# Shaping a minibinder against a Pectobacterium bacteriophage protein

The starting design is a 63-residue minibinder whose two helices lie across a largely helical, nonpolar surface of its target, a bacteriophage protein from Pectobacterium.

Target sequence: MTQTNKASAFETFYSFMSQDTYDVFVQYIIEVWQSKLHFTGGSWNDWHPQVTDDLETPVYAVPDGDKVYDVRTPGGQIQVTTDAFGLSVTLYALRGVLLDIKDNRLPMMSDTEGKQIQDAFDDLLRYARAHAEANAITPEFGLDNSSYRDLATESVDDLLHQRALFANAIGEGAVKLGIIAEGTPLTMPQLLMVLGDIIECASRTLNKDSQNG

Starting design: MNSPGVTKELAKELIDAASEVQAVLYDILSRLDNGEKVTSEEYDEPIEKASSKLANVFKKIFS

Co-folded model of the target and the binder:
């Protein structure tokens, strides 16, 4: 049975979920799919698992067929591929489960299961933020086009797990140079601005000697 | 010089190190803006190298 192998790959990846949690997750995929596009007649059998070449990227559900979907975002309506649509729906379903965990609405939840769901969401979101259609995939995270750029900036921060080393080196130096106040948080846009100010400060030192007269 | 501990040599080092960090960050942002896939492994070495270089320059300046 060809569909059994597809369902097996998705179910295998998410086998860390209790059955109750898994059923809620799948139900959210179906409901987000139906509500976002006014899709009718769809069922879980109309989906297949998408496995990327990166084994660390979670499996996501993609609707069968080669369609283009209209997705409403805060910045307007855009068209997406079946891959981008499925990725978006799987992310929203994982978020729905995480909100249920936060609100104590999921029975039979272990601490380990909750962390594994959070890790899967974070990993899949990281993949989605690097995706060719990222601006279409993450609109339900409350973002227009400028907010997608801000999400991309946050994904860069998460992706560059060593950001603390950057921020410590840049932030301490910038405070001592008088560019920022101590304790100023450094987002990606602020890091770029602070680096520019560091370069300008150093350039003034070089030019001051040439202009001393 | 007006800044204690900042020589012309250190100022050049600071410009070089900060520019290297900027170049890494702009490359990442440009690829993400173009919708490319970006992994942490692609940038682990450049990030560590640039951040260490910048931290060392600040250590020289501020002892």
């Amino acid at each position: 049975m060809t569909q059994t192998n597809k369902a097996s790959a998705f179910e295998t990846f998410y086998s860390f979920m209790s059955q109750d949690t898994y059923d809620v997750f799948v139900q959210y995929i179906i409901e987000v799919w139906q509500s976002k596009l006014h899709f009718t007649g769809g069922s879980w059998n109309d989906w297949h698992p998408q496995v990327t070449d990166d084994l660390e990227t979670p499996v996501y559900a993609v609707p069968d067929g080669d369609k283009v979907y209209d997705v409403r975002t805060p910045g307007g309506q855009i068209q997406v591929t079946t891959d981008a649509f499925g990725l978006s729906v799987t992310l929203y379903a994982l978020r729905g489960v995480l909100l249920d965990i936060k609100d104590n609405r999921l029975p039979m939840m272990s601490d380990t299961e909750g962390k594994q769901i959070q890790d899967a969401f974070d990993d899949l979101l990281r993949y989605a933020r690097a995706h060719a259609e990222a601006n279409a995939i993450t609109p339900e995270f409350g973002l227009d086009n400028s907010s997608y750029r801000d999400l991309a900036t946050e994904s860069v921060d998460d992706l560059l797990h060593q950001r603390a080393l950057f921020a410590n080196a840049i932030g301490e130096g910038a405070v001592k140079l008088g560019i920022i106040a101590e304790g100023t948080p450094l987002t990606m846009p602020q890091l770029l601005m602070v680096l520019g100010d560091i370069i300008e400060c150093a350039s003034r030192t070089l030019n001051k000697d040439s202009q001393n007269g | 010089m007006n800044s204690p501990g900042v020589t012309k040599e250190l100022a050049k080092e600071l410009i070089d190190a900060a520019s290297e960090v900027q170049a890494v960050l702009y490359d990442i942002l440009s690829r993400l803006d173009n919708g490319e896939k970006v992994t942490s492994e692609e940038y682990d070495e450049p990030i560590e190298k640039a951040s260490s270089k910048l931290a060392n320059v600040f250590k020289k300046i501020f002892s």

The binder's first helix follows the target from Leu206 back to Met188, presenting side chains that include Ala11, Leu14, Ile15, Val21 and Leu25. Its second helix passes over target Phe166, Ile170 and Leu177, and the connecting loop rests on target Leu159.

All structures and binding outcomes here come from computation, not experiment. Each variant makes one swap in the template, the best design so far.

## 1. K8R

K8R is predicted to be a neutral change. In the binder's first helix, Lys8 lies against target Leu206. Arginine keeps that contact and adds a hydrogen bond to the same residue's backbone, but the bond brings no clear advantage, and the template keeps lysine.

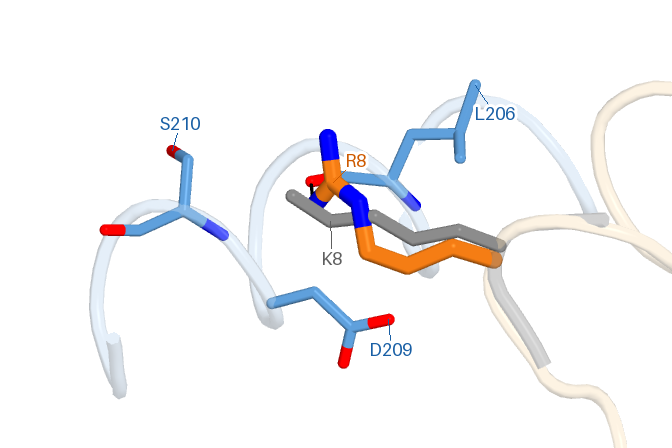
K8R beside target Leu206, Asp209 and Ser210, with the old side chain gray, the new one orange and target residues blue. Each close-up shows one of several predicted models, with close polar atoms joined by dashes; the description keeps to bonds found in a majority of the models.

## 2. E36F

With E36F, modelled binding stays level with the template. Glu36, in the binder's connecting loop, has no steady partner, whereas phenylalanine reaches target Leu99 and Tyr148. The binder also repositions, which may offset the new nonpolar contact. Glutamate stays.

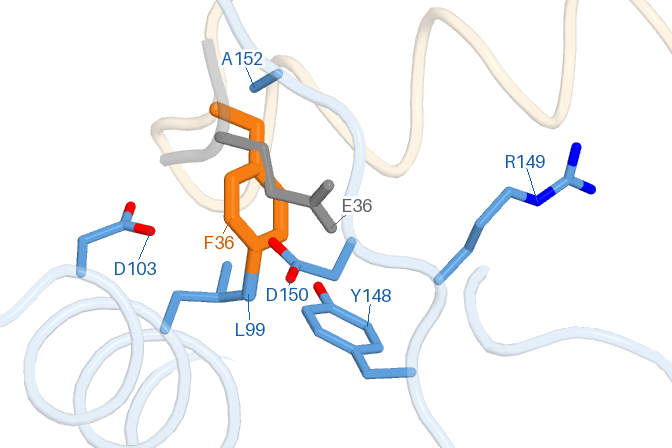
E36F with target Leu99, Asp103 and Tyr148.

## 3. I15Q

As a result of I15Q, predicted affinity is neither gained nor lost. Ile15 in the binder's first helix nestles among target Ile199, Ala202, Ser203 and Leu206. Polar glutamine only grazes them, and binder Ala11 loses target Ala202. The contacts do not explain why this costs so little. Isoleucine is retained.

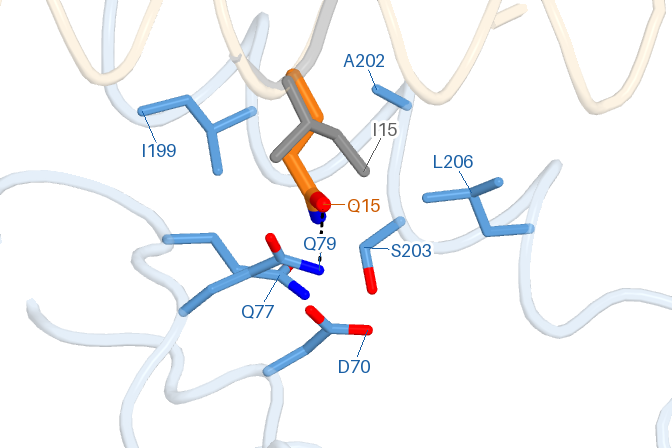
I15Q among target Ile199, Ala202, Ser203 and Leu206.

## 4. I28V

The prediction for I28V is neutral. Shortening this first-helix side chain removes its contact with target Leu160. As the binder moves, its Leu25 gains target Phe166 and its Ile15 loses target Ser203, plausibly an even trade. The template is unchanged.

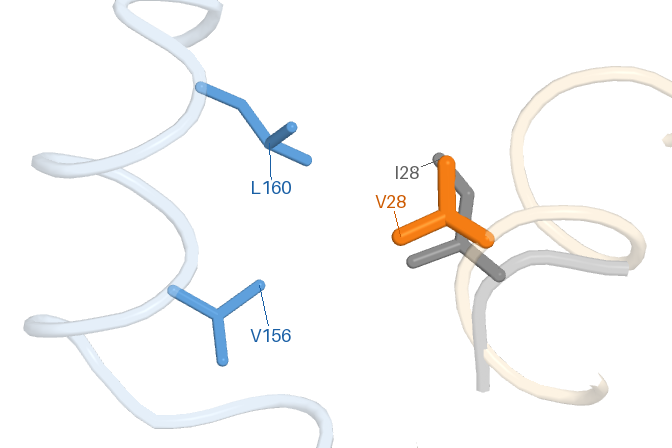
I28V near target Val156 and Leu160.

## 5. L32A

L32A shows essentially no computed change from the template. Leu32, late in the binder's first helix, meets target Ala152, while the smaller alanine just brushes target Leu151 and Thr153. A new contact between binder Ile28 and target Leu159 may compensate. Leucine stays.

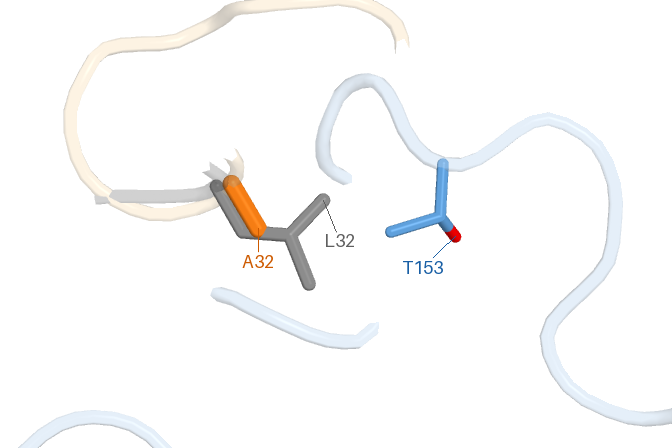
L32A beside target Thr153.

## 6. V38S

V38S leaves expected affinity about where it was. Val38 in the binder's loop rests on target Leu159, and the small, polar serine finds no lasting partner. This nonpolar contact seems dispensable, though the swap is not carried forward.

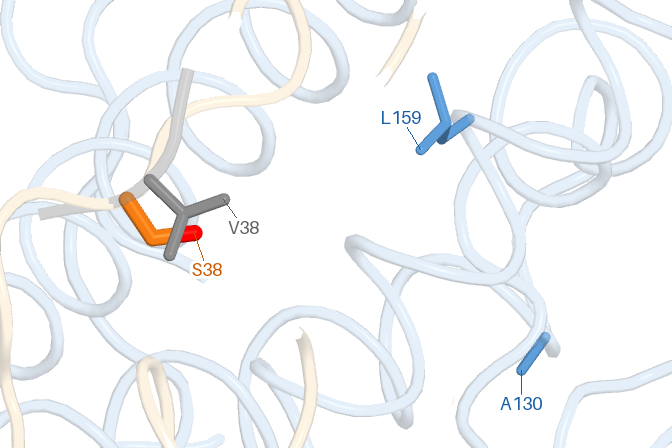
V38S with target Ala130 and Leu159.

## 7. F58R

F58R is a large predicted setback. Phe58 in the binder's second helix lies over target Gly173 and against target Leu177 and Ile198. Glycine has no side chain, so it leaves room for a flat ring between nonpolar neighbours.

With arginine, the binder cannot be placed reliably, so its new contacts are unknown. A likely explanation is that the swap both removes the ring and brings a charge to a site that cannot satisfy it. The template keeps phenylalanine.

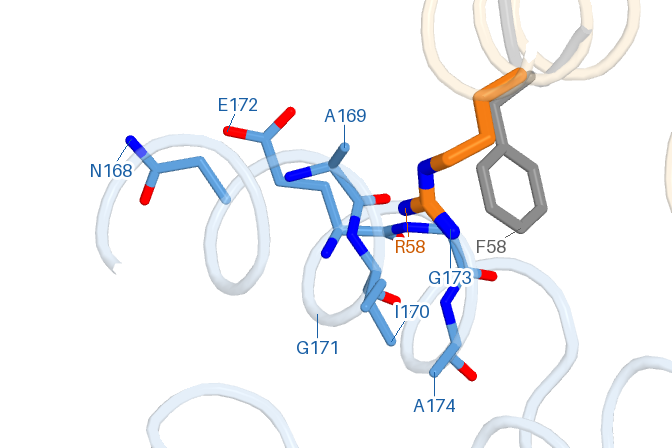
F58R, superimposed on the template's pose, near target Ala169, Ile170, Gly173 and Ala174.

## 8. N2P

N2P is modelled as on a par with the template. Asn2, in the binder's opening loop, only skims target Lys208, and proline makes no steady contact, so little appears to be at stake. Binder Tyr26 picks up target Thr73 without evident benefit. Asparagine remains.

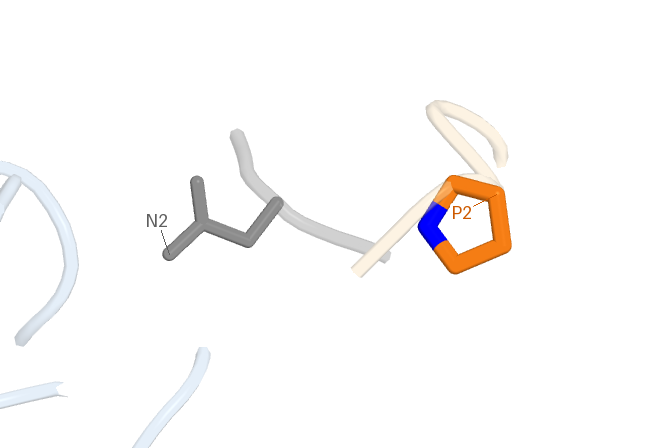
N2P, with no target residue near enough to be drawn.

## 9. Y26M

Predicted affinity neither rises nor falls appreciably with Y26M. In the binder's first helix, Tyr26 leans on target Leu192. With methionine, the binder shifts and that contact lapses, suggesting that the ring contributes little. The swap is set aside.

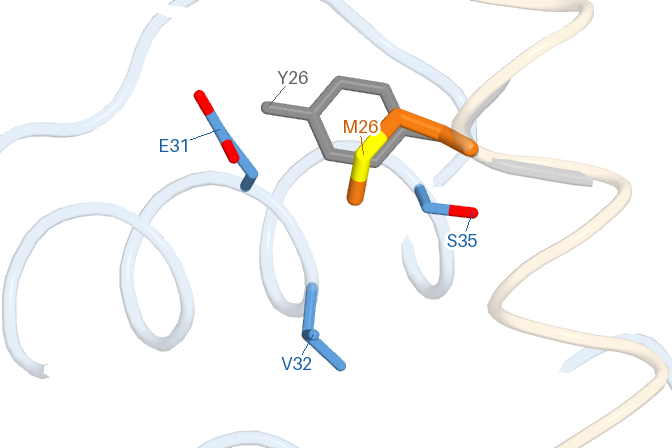
Y26M with target Glu31, Val32 and Ser35.

## 10. L29I

The computed verdict on L29I is neutral. This first-helix position exchanges target Met188 for target Leu192. In the altered pose, binder Leu25 meets target Phe166, binder Ser40 meets target Asp158, and binder Asp44 hydrogen-bonds to target Gln162. Added contacts need not mean a better design, and leucine stays.

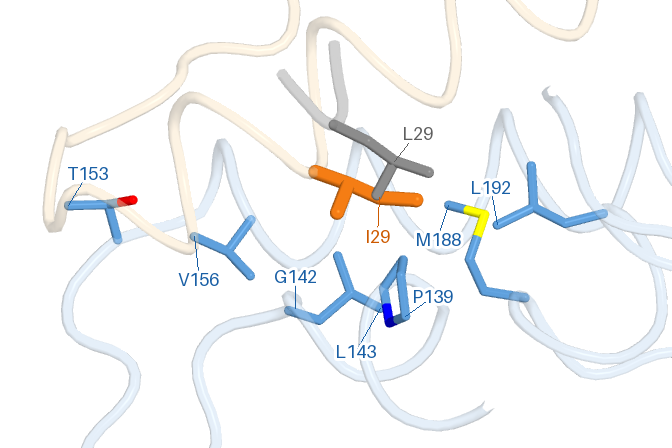
L29I among target Pro139, Leu143, Met188 and Leu192.

## 11. T39A

T39A roughly matches the template in predicted binding. Both threonine and alanine at this loop position make only glancing contact with target Leu159, so the lost hydroxyl probably does little at the interface. Threonine is kept.

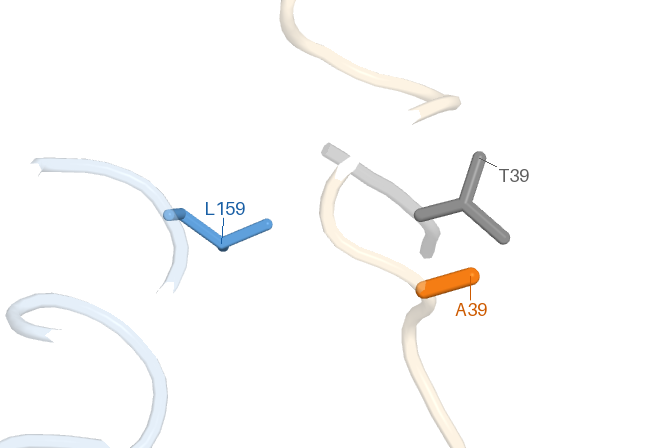
T39A beside target Leu159.

## 12. K12E

After K12E, modelled affinity holds about steady. Either side chain in the first helix lies against target Leu206, presumably through its carbon stem, which would make the charge unimportant. The binder shifts, its Asp44 forming a salt bridge with target Arg163 and its Ile47 touching the same residue, to no net advantage. Lysine stays.

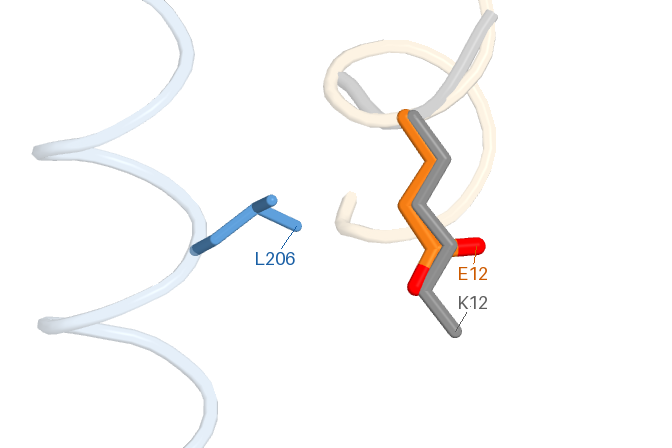
K12E beside target Leu206.

## 13. V38Y

V38Y amounts to a neutral change in the prediction. The bulky tyrosine gives up valine's contact with target Leu159 and merely grazes target Ser155, while binder Leu25 and Leu29 gain target Phe166 and Leu151, respectively. Together with V38S, this suggests a loop position tolerant of size. The starting design remains the template.

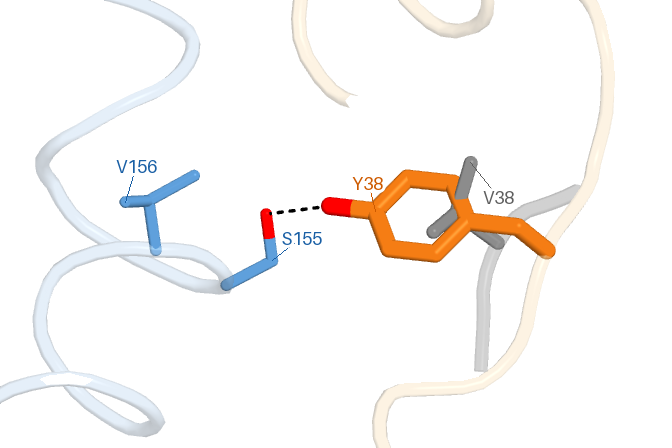
V38Y near target Ser155 and Val156.

## 14. V6M

V6M is a predicted improvement on the template. Val6, in the binder's opening loop, scarcely reaches target Thr205. In a shifted pose, methionine settles against both Ala202 and Thr205 of the target. Its longer, flexible, nonpolar chain probably spans a gap that valine cannot, extending the patch covered by binder Ala11 and Leu14. This variant becomes the template.

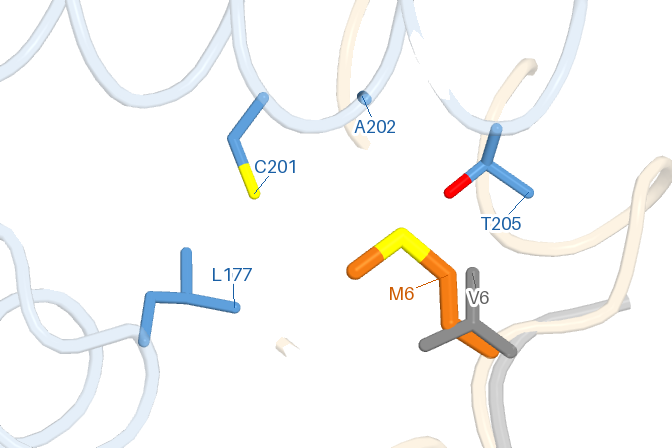
V6M with target Leu177, Cys201, Ala202 and Thr205.

## 15. V21A

As a result of V21A, predicted affinity is gained. Alanine keeps valine's contact with target Leu195 from the middle of the first helix, but the binder moves. Its Gln22 now meets target Leu192, and its Val24 and Leu25 meet target Phe166, while its Ser40 leaves target Leu159.

The smaller side chain may let the helix seat more closely, and alanine also favors helical structure more than valine does. The swap joins V6M in the template.

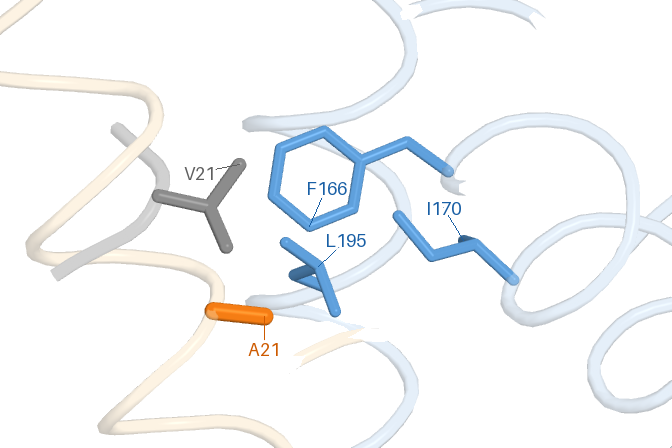
V21A among target Phe166, Ile170 and Leu195.

## 16. Y26V

For Y26V, the modelled result is neutral. Valine touches target Leu192 from the first helix just as tyrosine does. As with Y26M, the aromatic ring appears unnecessary, but replacing it earns nothing, so the template keeps tyrosine.

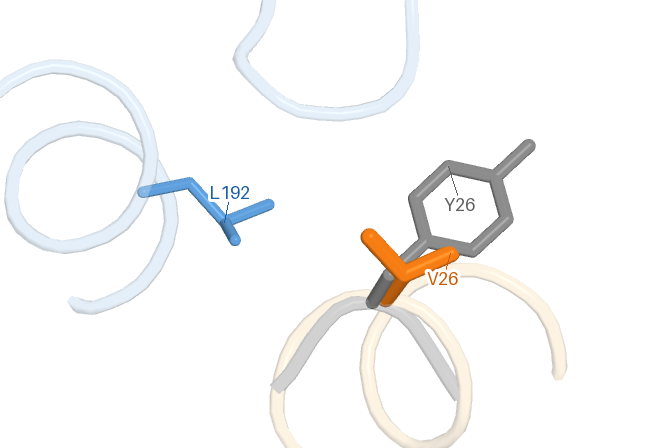
Y26V beside target Leu192.

## 17. I47S

I47S improves on the template in computed binding. In the template, Ile47 of the binder's second helix contacts target Gln162 and Phe166, and serine retains only the latter. The gains appear on the first helix, where binder Ala21 reaches target Phe166, binder Gln22 reaches target Pro74, and binder Tyr26 reaches target Pro139.

Serine shows no hydrogen bond to the target, so relief of crowding is a more plausible cause than polarity. The swap is carried forward.

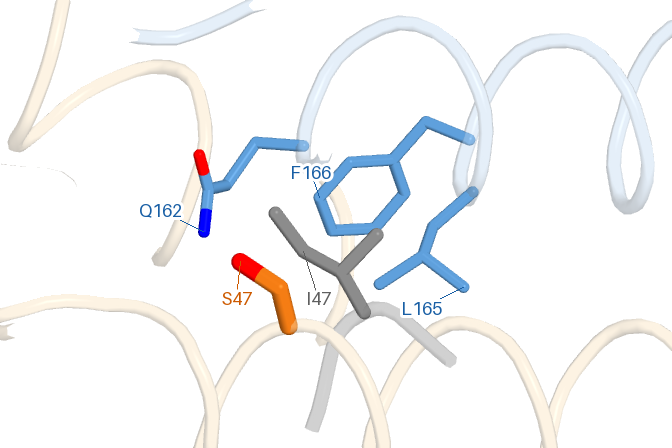
I47S with target Gln162, Leu165 and Phe166.

## The resulting design

The best design combines V6M, V21A and I47S. It is predicted to bind far better than the start, and its interface is modelled with confidence.

Final design: MNSPGMTKELAKELIDAASEAQAVLYDILSRLDNGEKVTSEEYDEPSEKASSKLANVFKKIFS

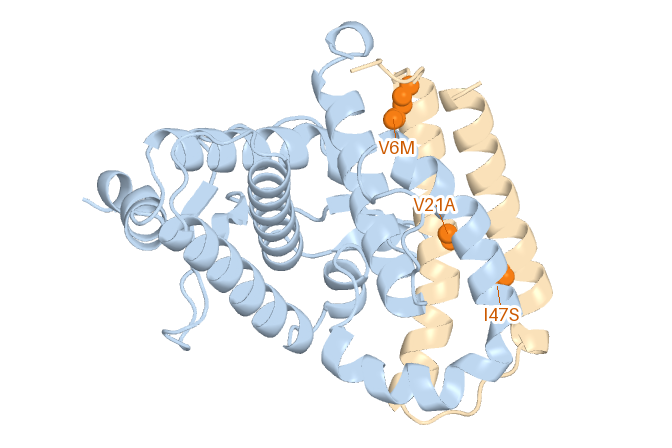
The whole complex, with the target pale blue, the binder pale orange and the side chains from V6M, V21A and I47S as orange spheres.

## What this target wants

The predictions favor a mostly nonpolar binder face. Binder Ala11, Leu14, Ile15, Ala18, Leu25 and Leu29 line the target from Met188 to Leu206, while binder Leu54, Phe58 and Phe62 cover the region from target Ile170 to Leu177. Polar links supplement this face: binder Lys8 pairs with target Asp209, and binder Ser40 and Asp44 hydrogen-bond to target Gln162. Many of these roles rest on modelled contacts alone.

The swaps point to an aromatic ring at binder position 58, a long nonpolar side chain at 6, and small residues at 21 and 47, near target Phe166. Binder positions 2, 8, 12, 15, 26, 28, 29, 32, 36, 38 and 39 tolerate the single swaps tried, without clear gain. The predictions argue against restoring branched bulk at 21 or 47, and most strongly against replacing the ring at 58 with charged arginine.